# A nanobody against a bacterial SPOR domain

A tyrosine on a target loop, between a glycine and a proline, is the landmark of this site on a SPOR domain-containing protein from Acetobacteraceae. Nearby lie a patch of strands and a helix with charged side chains. Structures and outcomes here are computed, so read every binding effect as a prediction.

Target sequence: TLAALPAAAAPPSPVRSTGGVVVQLGALDSESGARSEWDRLARRAPEALQGRTPQVLRFERDGYPTMWRLRTGGFDSRDSASSFCDTIKSRGGACAVIGG

Starting nanobody: QVQLQESGGGLVQAGGSLRLSCAAAGRTISDYATGWFRQAPGKEREFVGTMEAVRGSTYYADSVKGRFIISRDNAKNTVYLQMNSLKPEDTAVYYCAATNDFFVVEEDVQYWGQGTQVTVSS

Folding the sequences together gives this model.
Amino acid sequence: TLAALPAAAAPPSPVRSTGGVVVQLGALDSESGARSEWDRLARRAPEALQGRTPQVLRFERDGYPTMWRLRTGGFDSRDSASSFCDTIKSRGGACAVIGG
Amino acid sequence: QVQLQESGGGLVQAGGSLRLSCAAAGRTISDYATGWFRQAPGKEREFVGTMEAVRGSTYYADSVKGRFIISRDNAKNTVYLQMNSLKPEDTAVYYCAATNDFFVVEEDVQYWGQGTQVTVSS
Repeated sequence: TLAALPAAAAPPSPVRSTGGVVVQLGALDSESGARSEWDRLARRAPEALQGRTPQVLRFERDGYPTMWRLRTGGFDSRDSASSFCDTIKSRGGACAVIGG
Repeated sequence: QVQLQESGGGLVQAGGSLRLSCAAAGRTISDYATGWFRQAPGKEREFVGTMEAVRGSTYYADSVKGRFIISRDNAKNTVYLQMNSLKPEDTAVYYCAATNDFFVVEEDVQYWGQGTQVTVSS
């Protein structure tokens, strides 16, 4: 409980990012676009994103446009990731389970 | 399971236009990322463009950007590739593709169509 109140610093990264199953919330044409999409989803589905961290991953490959994938992890199973995605979709977002 | 059927290929003069269709059966196509690939004789299959699931944002290979447009008609469960300002180097078999991911990458494609031939004469 004591570690929950660091005085002025941002809290440490949430612990929910340790699961092997991830979801993708978007594929955007800029890093800032991916961060903006996370903020939009956090406003639309705050309970779903509480305690989760965005993963913004640049995708580069010959013959493909450069994209930034917006993902989040920490899911124990495909079922829990799928339930999360149902919530995101019900709030006007896009979501797909990746891996698993 | 999704089944994909391309149509609309054919012979067209350089500078002309052609629209390919990809009709989906079995599942709602807007739940999938969709895309188009093409393969010219003797060449590797290459990415043409993709449309994200749900939102429908589109992204294209540099070689077709500004000339090709992907669109979707959810009522017909169909994705289109409008090809404008066609060049002889666009000659290829065009394949429709779909995946559960947000961005169609060839190795992650779950469903392929059988392909439709596009031939651009000079």

Numbering is sequential along each chain, with no antibody scheme. Each round makes replacements in the parent, the best design so far.

At the start, binder CDR3 residue Phe102 covers target Gln24 to Gly26 and Ala94 to Ala96. Binder Phe47, Phe103 and Val105 gather around target Tyr64, while binder Arg55 and Glu107 form salt bridges with target Glu37 and Arg61, respectively.

## p.Glu52Arg and p.Phe102Leu

What follows from a CDR2 charge reversal and a smaller CDR3 side chain? The pair ranks worse than the parent. Binder Glu52 grazed target Ala27 and Phe102 packed broadly, but the variant has no reliable placement, so neither replacement can be singled out.

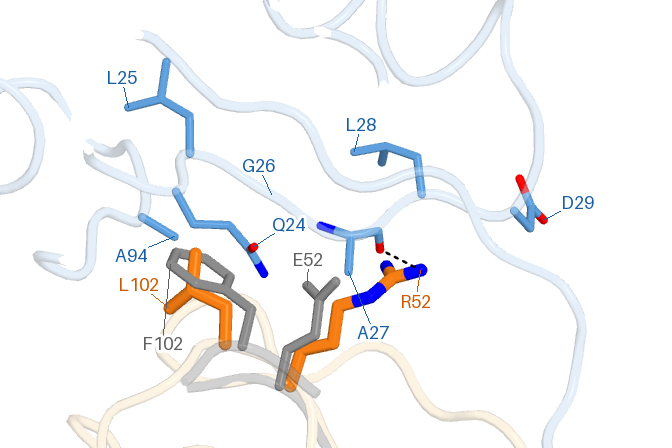
Binder p.Glu52Arg and p.Phe102Leu near target Gln24 to Asp29, with old side chains gray, new ones orange and target residues blue. In every panel, a dashed line is a polar contact in that particular model; the text counts only contacts that most of the models share.

## p.Asp101Thr and p.Phe102Tyr

How do two hydroxyl groups fare in CDR3? The rank is about the same, and the parent stays. Thr101 loses the aspartate's faint contacts with target Gln24 and Ile98, and Tyr102 packs only against target Ala27. These sparser contacts do not explain the level result.

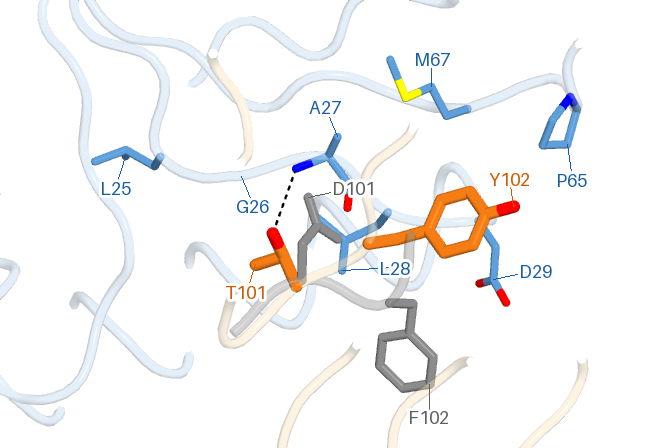
Binder p.Asp101Thr and p.Phe102Tyr near target Leu25 to Asp29, with the old binder laid onto the new pose.

## p.Arg55Tyr

What does an aromatic side chain do here in CDR2? Predicted binding is essentially unchanged, so arginine stays. Tyrosine trades the salt bridge for hydrogen bonds to target Glu37 and the Gly92 backbone, and packs against Glu37, Gly93 and Ala94, which plausibly compensates.

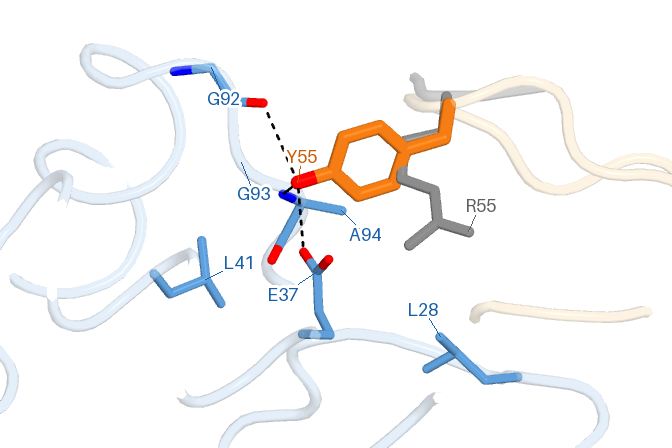
Binder p.Arg55Tyr with target Glu37 and Gly92 to Ala94.

## p.Arg55Leu and p.Phe102Tyr

What if Tyr102 comes with leucine in CDR2? The combination is predicted to weaken binding, and its pose is uncertain. Leucine cannot hydrogen-bond to target Glu37 through its side chain. Since Tyr102 was tolerated alongside Thr101, Leu55 is the likelier, though unproven, cause.

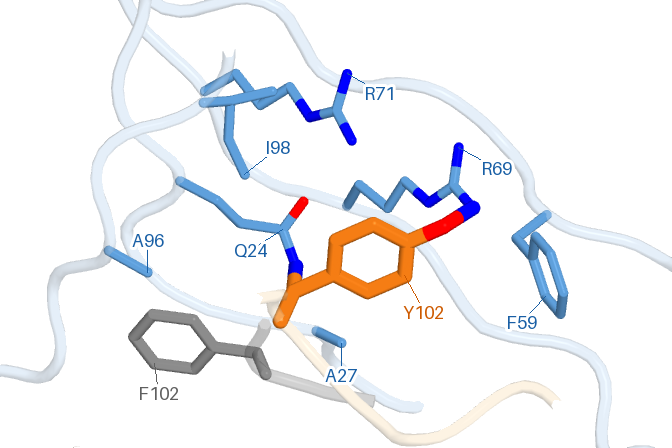
Binder p.Phe102Tyr with target Gln24, Ala27, Phe59 and Arg69.

## p.Glu52Asp, p.Ala53Pro and p.Phe102Lys

How does a reshaped CDR2 combine with lysine in CDR3? This variant ranks worse and finds no dependable pose. Binder positions 52 and 53 had little or no contact, whereas Lys102 brings charge to a largely nonpolar target patch, a possible cause.

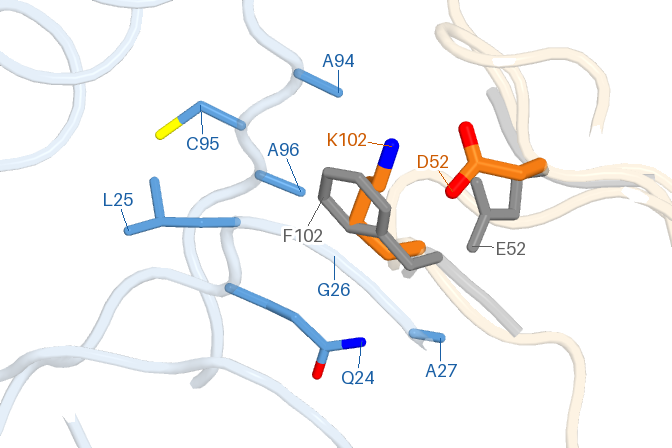
Binder p.Phe102Lys and p.Glu52Asp near target Gln24 to Ala27, with the variant laid onto the parent's pose.

## p.Glu106Met

What happens when this CDR3 acid becomes methionine? Expected affinity holds level, and the parent is retained. Both residues hydrogen-bond to target Tyr64 through their backbone, which probably makes the side chain less important.

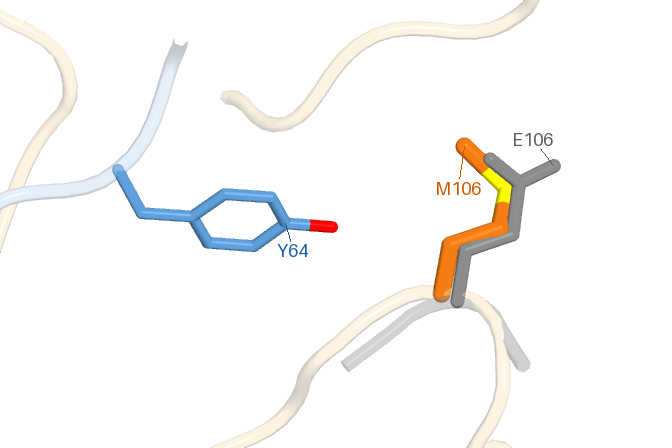
Binder p.Glu106Met beside target Tyr64.

## p.Arg55Ile and p.Val105Glu

What comes of removing one charge and adding another? The pair is expected to reduce affinity, with no trustworthy pose. Ile55 cannot form the salt bridge to target Glu37, and Glu105 puts an acid where valine met target Phe59 and Tyr64. Either could be responsible.

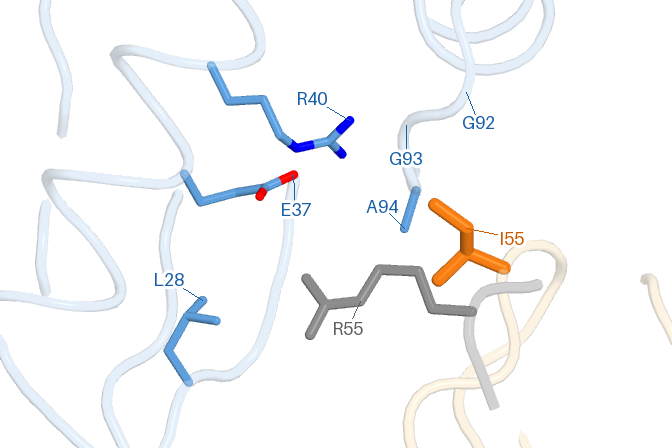
Binder p.Arg55Ile near target Glu37 and Arg40.

## p.Glu52Val, p.Tyr59Thr and p.Phe102Lys

How do two smaller CDR2 residues fare with Lys102? The design ranks worse and cannot be placed with confidence. Besides the suspect lysine, threonine may be too short to replace binder Tyr59, which hydrogen-bonded to the target Ala27 backbone and packed against Met67.

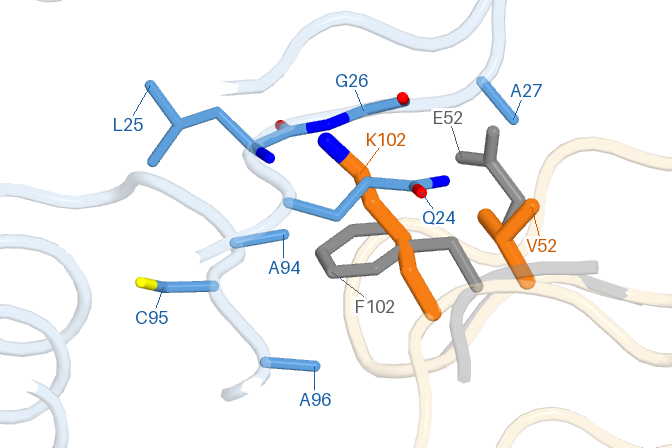
Binder p.Phe102Lys and p.Glu52Val near target Ala27 and Ala94 to Ala96, with the variant laid onto the parent's pose.

## p.Val54Leu, p.Phe103Tyr and p.Glu107Pro

What do two larger side chains and a proline do? They are predicted to weaken binding, leaving the pose unresolved. Val54 only brushed target Ala94, but Phe103 nestled among target Ala27, Phe59, Tyr64, Pro65 and Met67. A hydroxyl may fit poorly there, and Pro107 cannot pair with target Arg61.

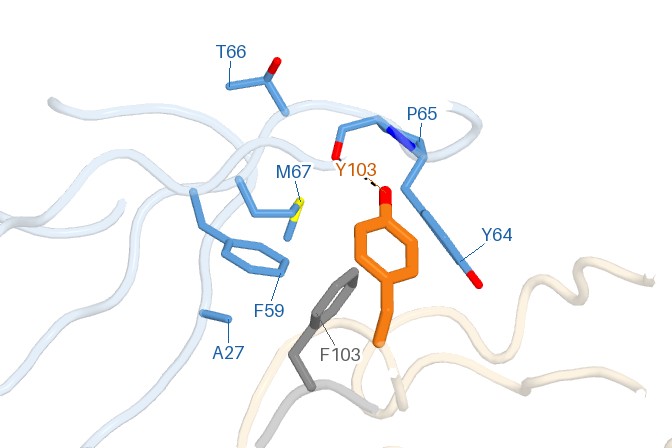
Binder p.Phe103Tyr among target Phe59, Tyr64, Pro65 and Met67.

## p.Asn100Asp and p.Val109Ala

What about the flanks of CDR3? The rank hardly moves, and neither replacement is kept. Binder position 100 still just reaches target Ala96, and position 109 has no lasting contact either way.

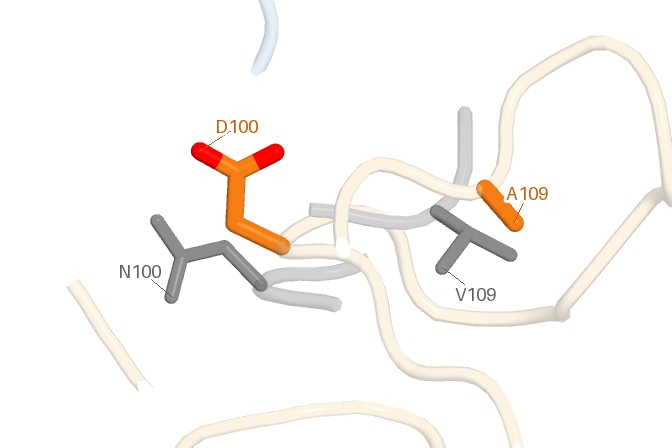
Binder p.Asn100Asp and p.Val109Ala, with no target residue close enough to draw.

## p.Val104Ile

What does one extra carbon do in CDR3? Predicted binding stays about the same, so valine remains. Both side chains only skim target Tyr64, and the added bulk apparently finds nothing to fill.

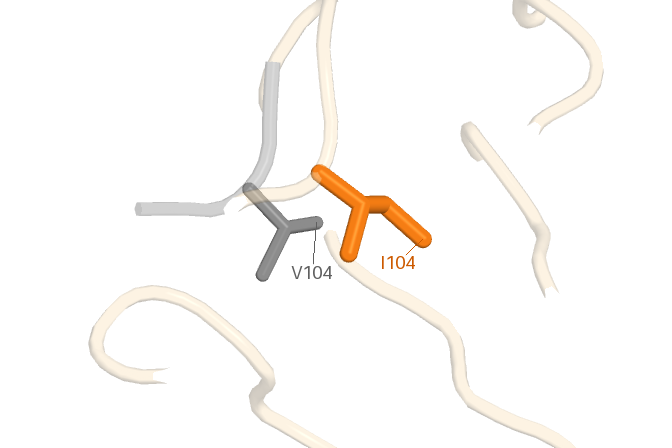
Binder p.Val104Ile, with no target residue near enough to show.

## p.Phe102Leu and p.Glu106Met

How do these CDR3 replacements behave together? They rank better and define the new parent. Leu102 keeps the phenylalanine's contacts except target Gly26, and Met106 keeps the backbone bond to target Tyr64. Met106 alone was neutral, suggesting that leucine suits the patch, though the two may cooperate.

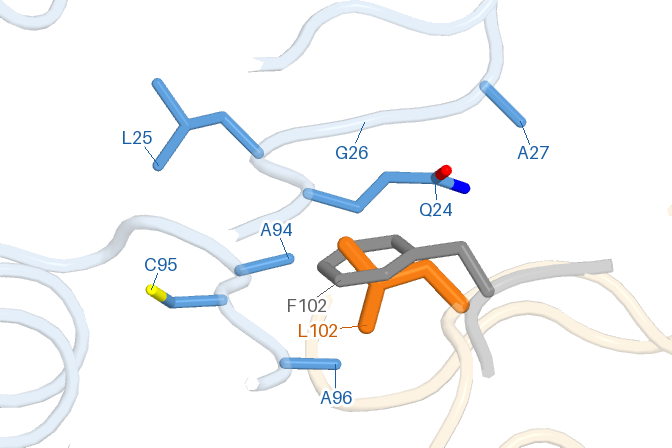
Binder p.Phe102Leu against target Gln24, Leu25 and Ala94 to Ala96.

## p.Glu52Asp, p.Asp101Asn and p.Leu102Ile

What do three conservative replacements do? Together they are expected to enhance affinity, and all are carried forward. Asp52 loses the hydrogen bond that this parent's Glu52 made to the target Ala27 backbone, and Asn101 loosens contact with target Ile98. Ile102 trades target Leu25 for Gly26, while binder Val54 now packs against target Ala94.

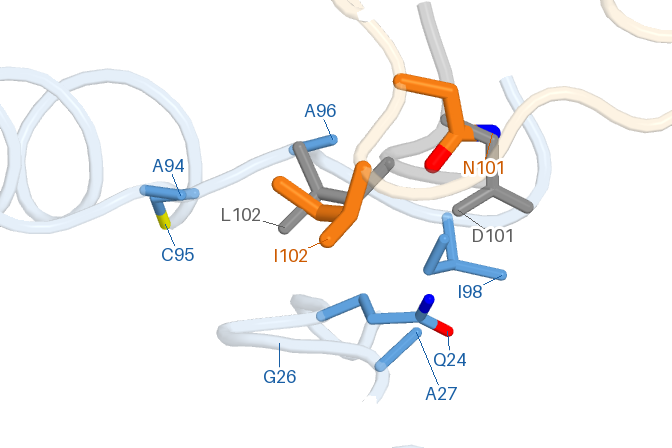
Binder p.Leu102Ile and p.Asp101Asn near target Gln24, Gly26, Ala96 and Ile98.

## p.Ile102Leu

What happens when position 102 alone returns to leucine? It ranks worse, so isoleucine stays. Leucine regains target Leu25 and loses Gly26. This isolates a preference for isoleucine, whose branch near the backbone may fit the strand surface more closely.

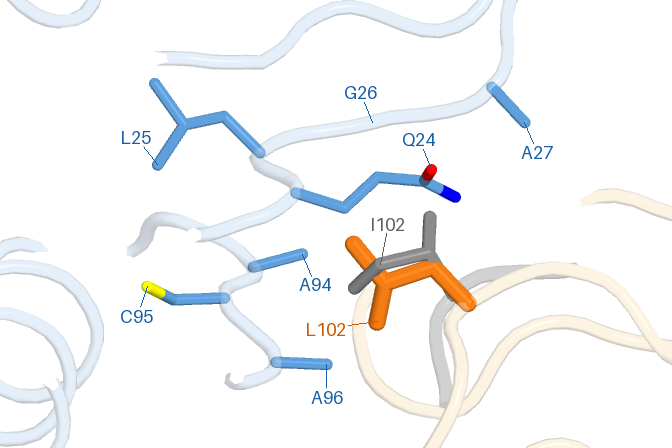
Binder p.Ile102Leu beside target Leu25, Gly26 and Ala94 to Ala96.

## p.Glu107Gly

What if this CDR3 side chain is removed? The replacement is predicted to weaken binding greatly and is dropped. The salt bridge to target Arg61 disappears, with no stable contact in its place. That pairing appears central, although glycine may also loosen the loop.

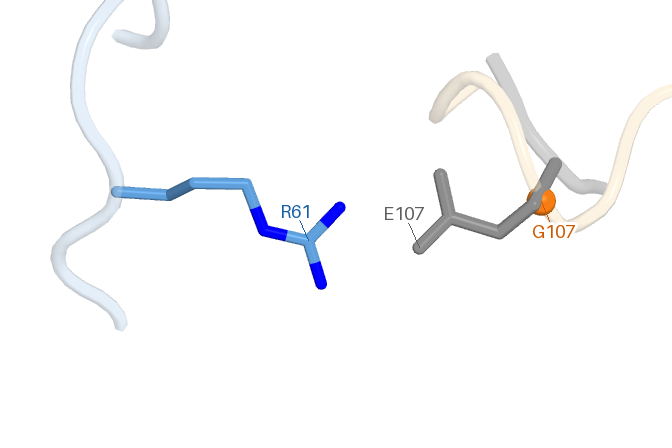
Binder p.Glu107Gly with target Arg61.

## p.Ala53Pro

How does proline fare alone in CDR2? It ranks better and joins the parent. Alanine had no consistent contact; proline lightly touches target Ala94, and binder Ile102 gains target Ala27. A stiffer loop may help seat the neighboring residues.

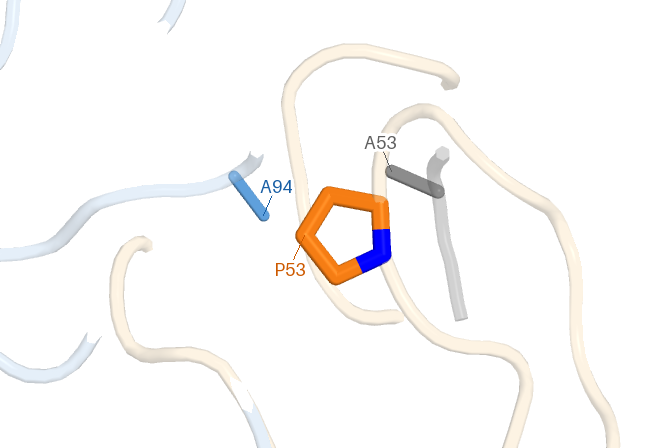
Binder p.Ala53Pro near target Ala94.

## p.Arg55Tyr

What does tyrosine do in this parent? Expected affinity is little changed, and arginine remains. Arg55 pairs with target Glu37 but sits near the like charge of target Arg40. Tyrosine hydrogen-bonds to and packs against both, yet gives up the salt bridge, and binder Ile102 loses target Ala27. These effects may cancel.

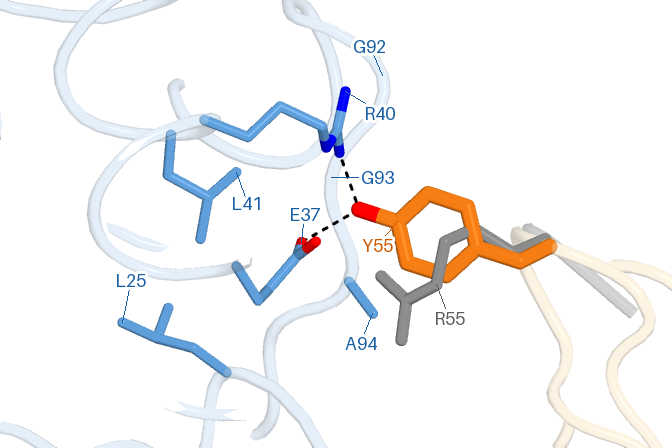
Binder p.Arg55Tyr with target Glu37 and Arg40.

## p.Arg55Gln, p.Tyr59Trp and p.Phe103Ile

How do these replacements across CDR2 and CDR3 combine? They rank far worse, and the parent stands. Gln55 scarcely reaches target Glu37 and Arg40. Trp59 moves from target Asp29 and Met67 to Ala27, Leu28 and Pro65. Ile103 loses target Phe59, Tyr64 and Pro65, and Ile102 loses Ala27. The lost salt bridge and aromatic packing may both matter.

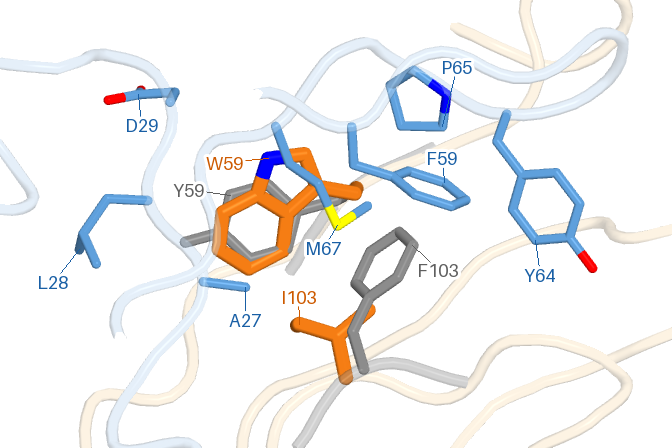
Binder p.Tyr59Trp and p.Phe103Ile near target Ala27, Tyr64, Pro65 and Met67.

## p.Ile102Phe

How does the original ring compare now? It is expected to reduce affinity, so isoleucine is kept. Phenylalanine gains target Leu25 but loses Ala27. With similar coverage, shape probably matters more than size.

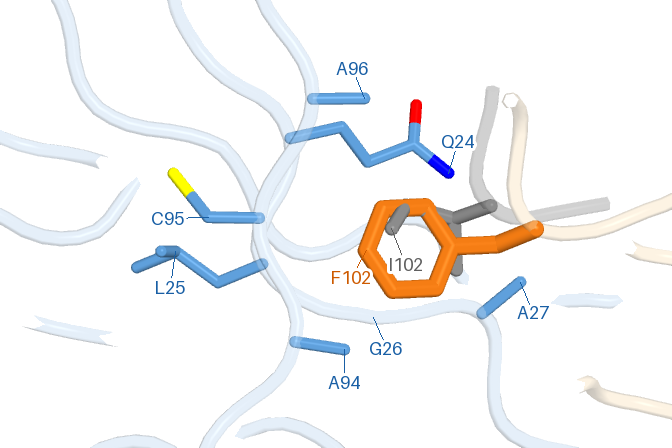
Binder p.Ile102Phe against target Gln24 to Ala27 and Ala94 to Ala96.

## The resulting design

The best design carries p.Glu52Asp, p.Ala53Pro, p.Asp101Asn, p.Phe102Ile and p.Glu106Met. It ranks far better than the start, and its predicted interface is moderately confident.

Final nanobody: QVQLQESGGGLVQAGGSLRLSCAAAGRTISDYATGWFRQAPGKEREFVGTMDPVRGSTYYADSVKGRFIISRDNAKNTVYLQMNSLKPEDTAVYYCAATNNIFVVMEDVQYWGQGTQVTVSS

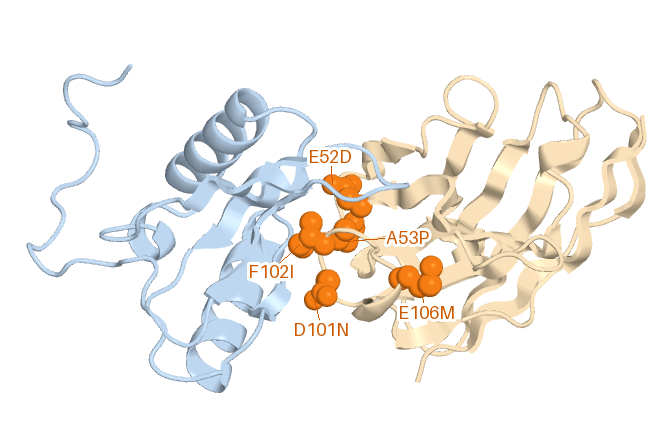
The final complex, with the target pale blue, the binder pale orange and side chains that differ from the start as orange spheres.

## What this target wants

The predictions favor a compact hydrophobic residue at binder position 102, over target Gln24, Gly26, Ala27 and Ala94 to Ala96. Isoleucine outranks leucine and phenylalanine, and both lysine variants rank worse. Proline is favored at binder position 53.

Around target Tyr64, the models retain binder Phe47, Phe103 and Val105, plus a backbone hydrogen bond from position 106. Binder Tyr59 covers target Asp29 and Met67. Variants altering 59, 103 or 105 rank worse, though always with other replacements present.

The predictions also favor glutamate at binder position 107, facing target Arg61, and a long hydrogen-bonding side chain at 55, arginine or tyrosine, facing target Glu37. They argue against removing the Arg61 salt bridge and, less firmly, against aliphatic residues at 55 or charge on the nonpolar patches.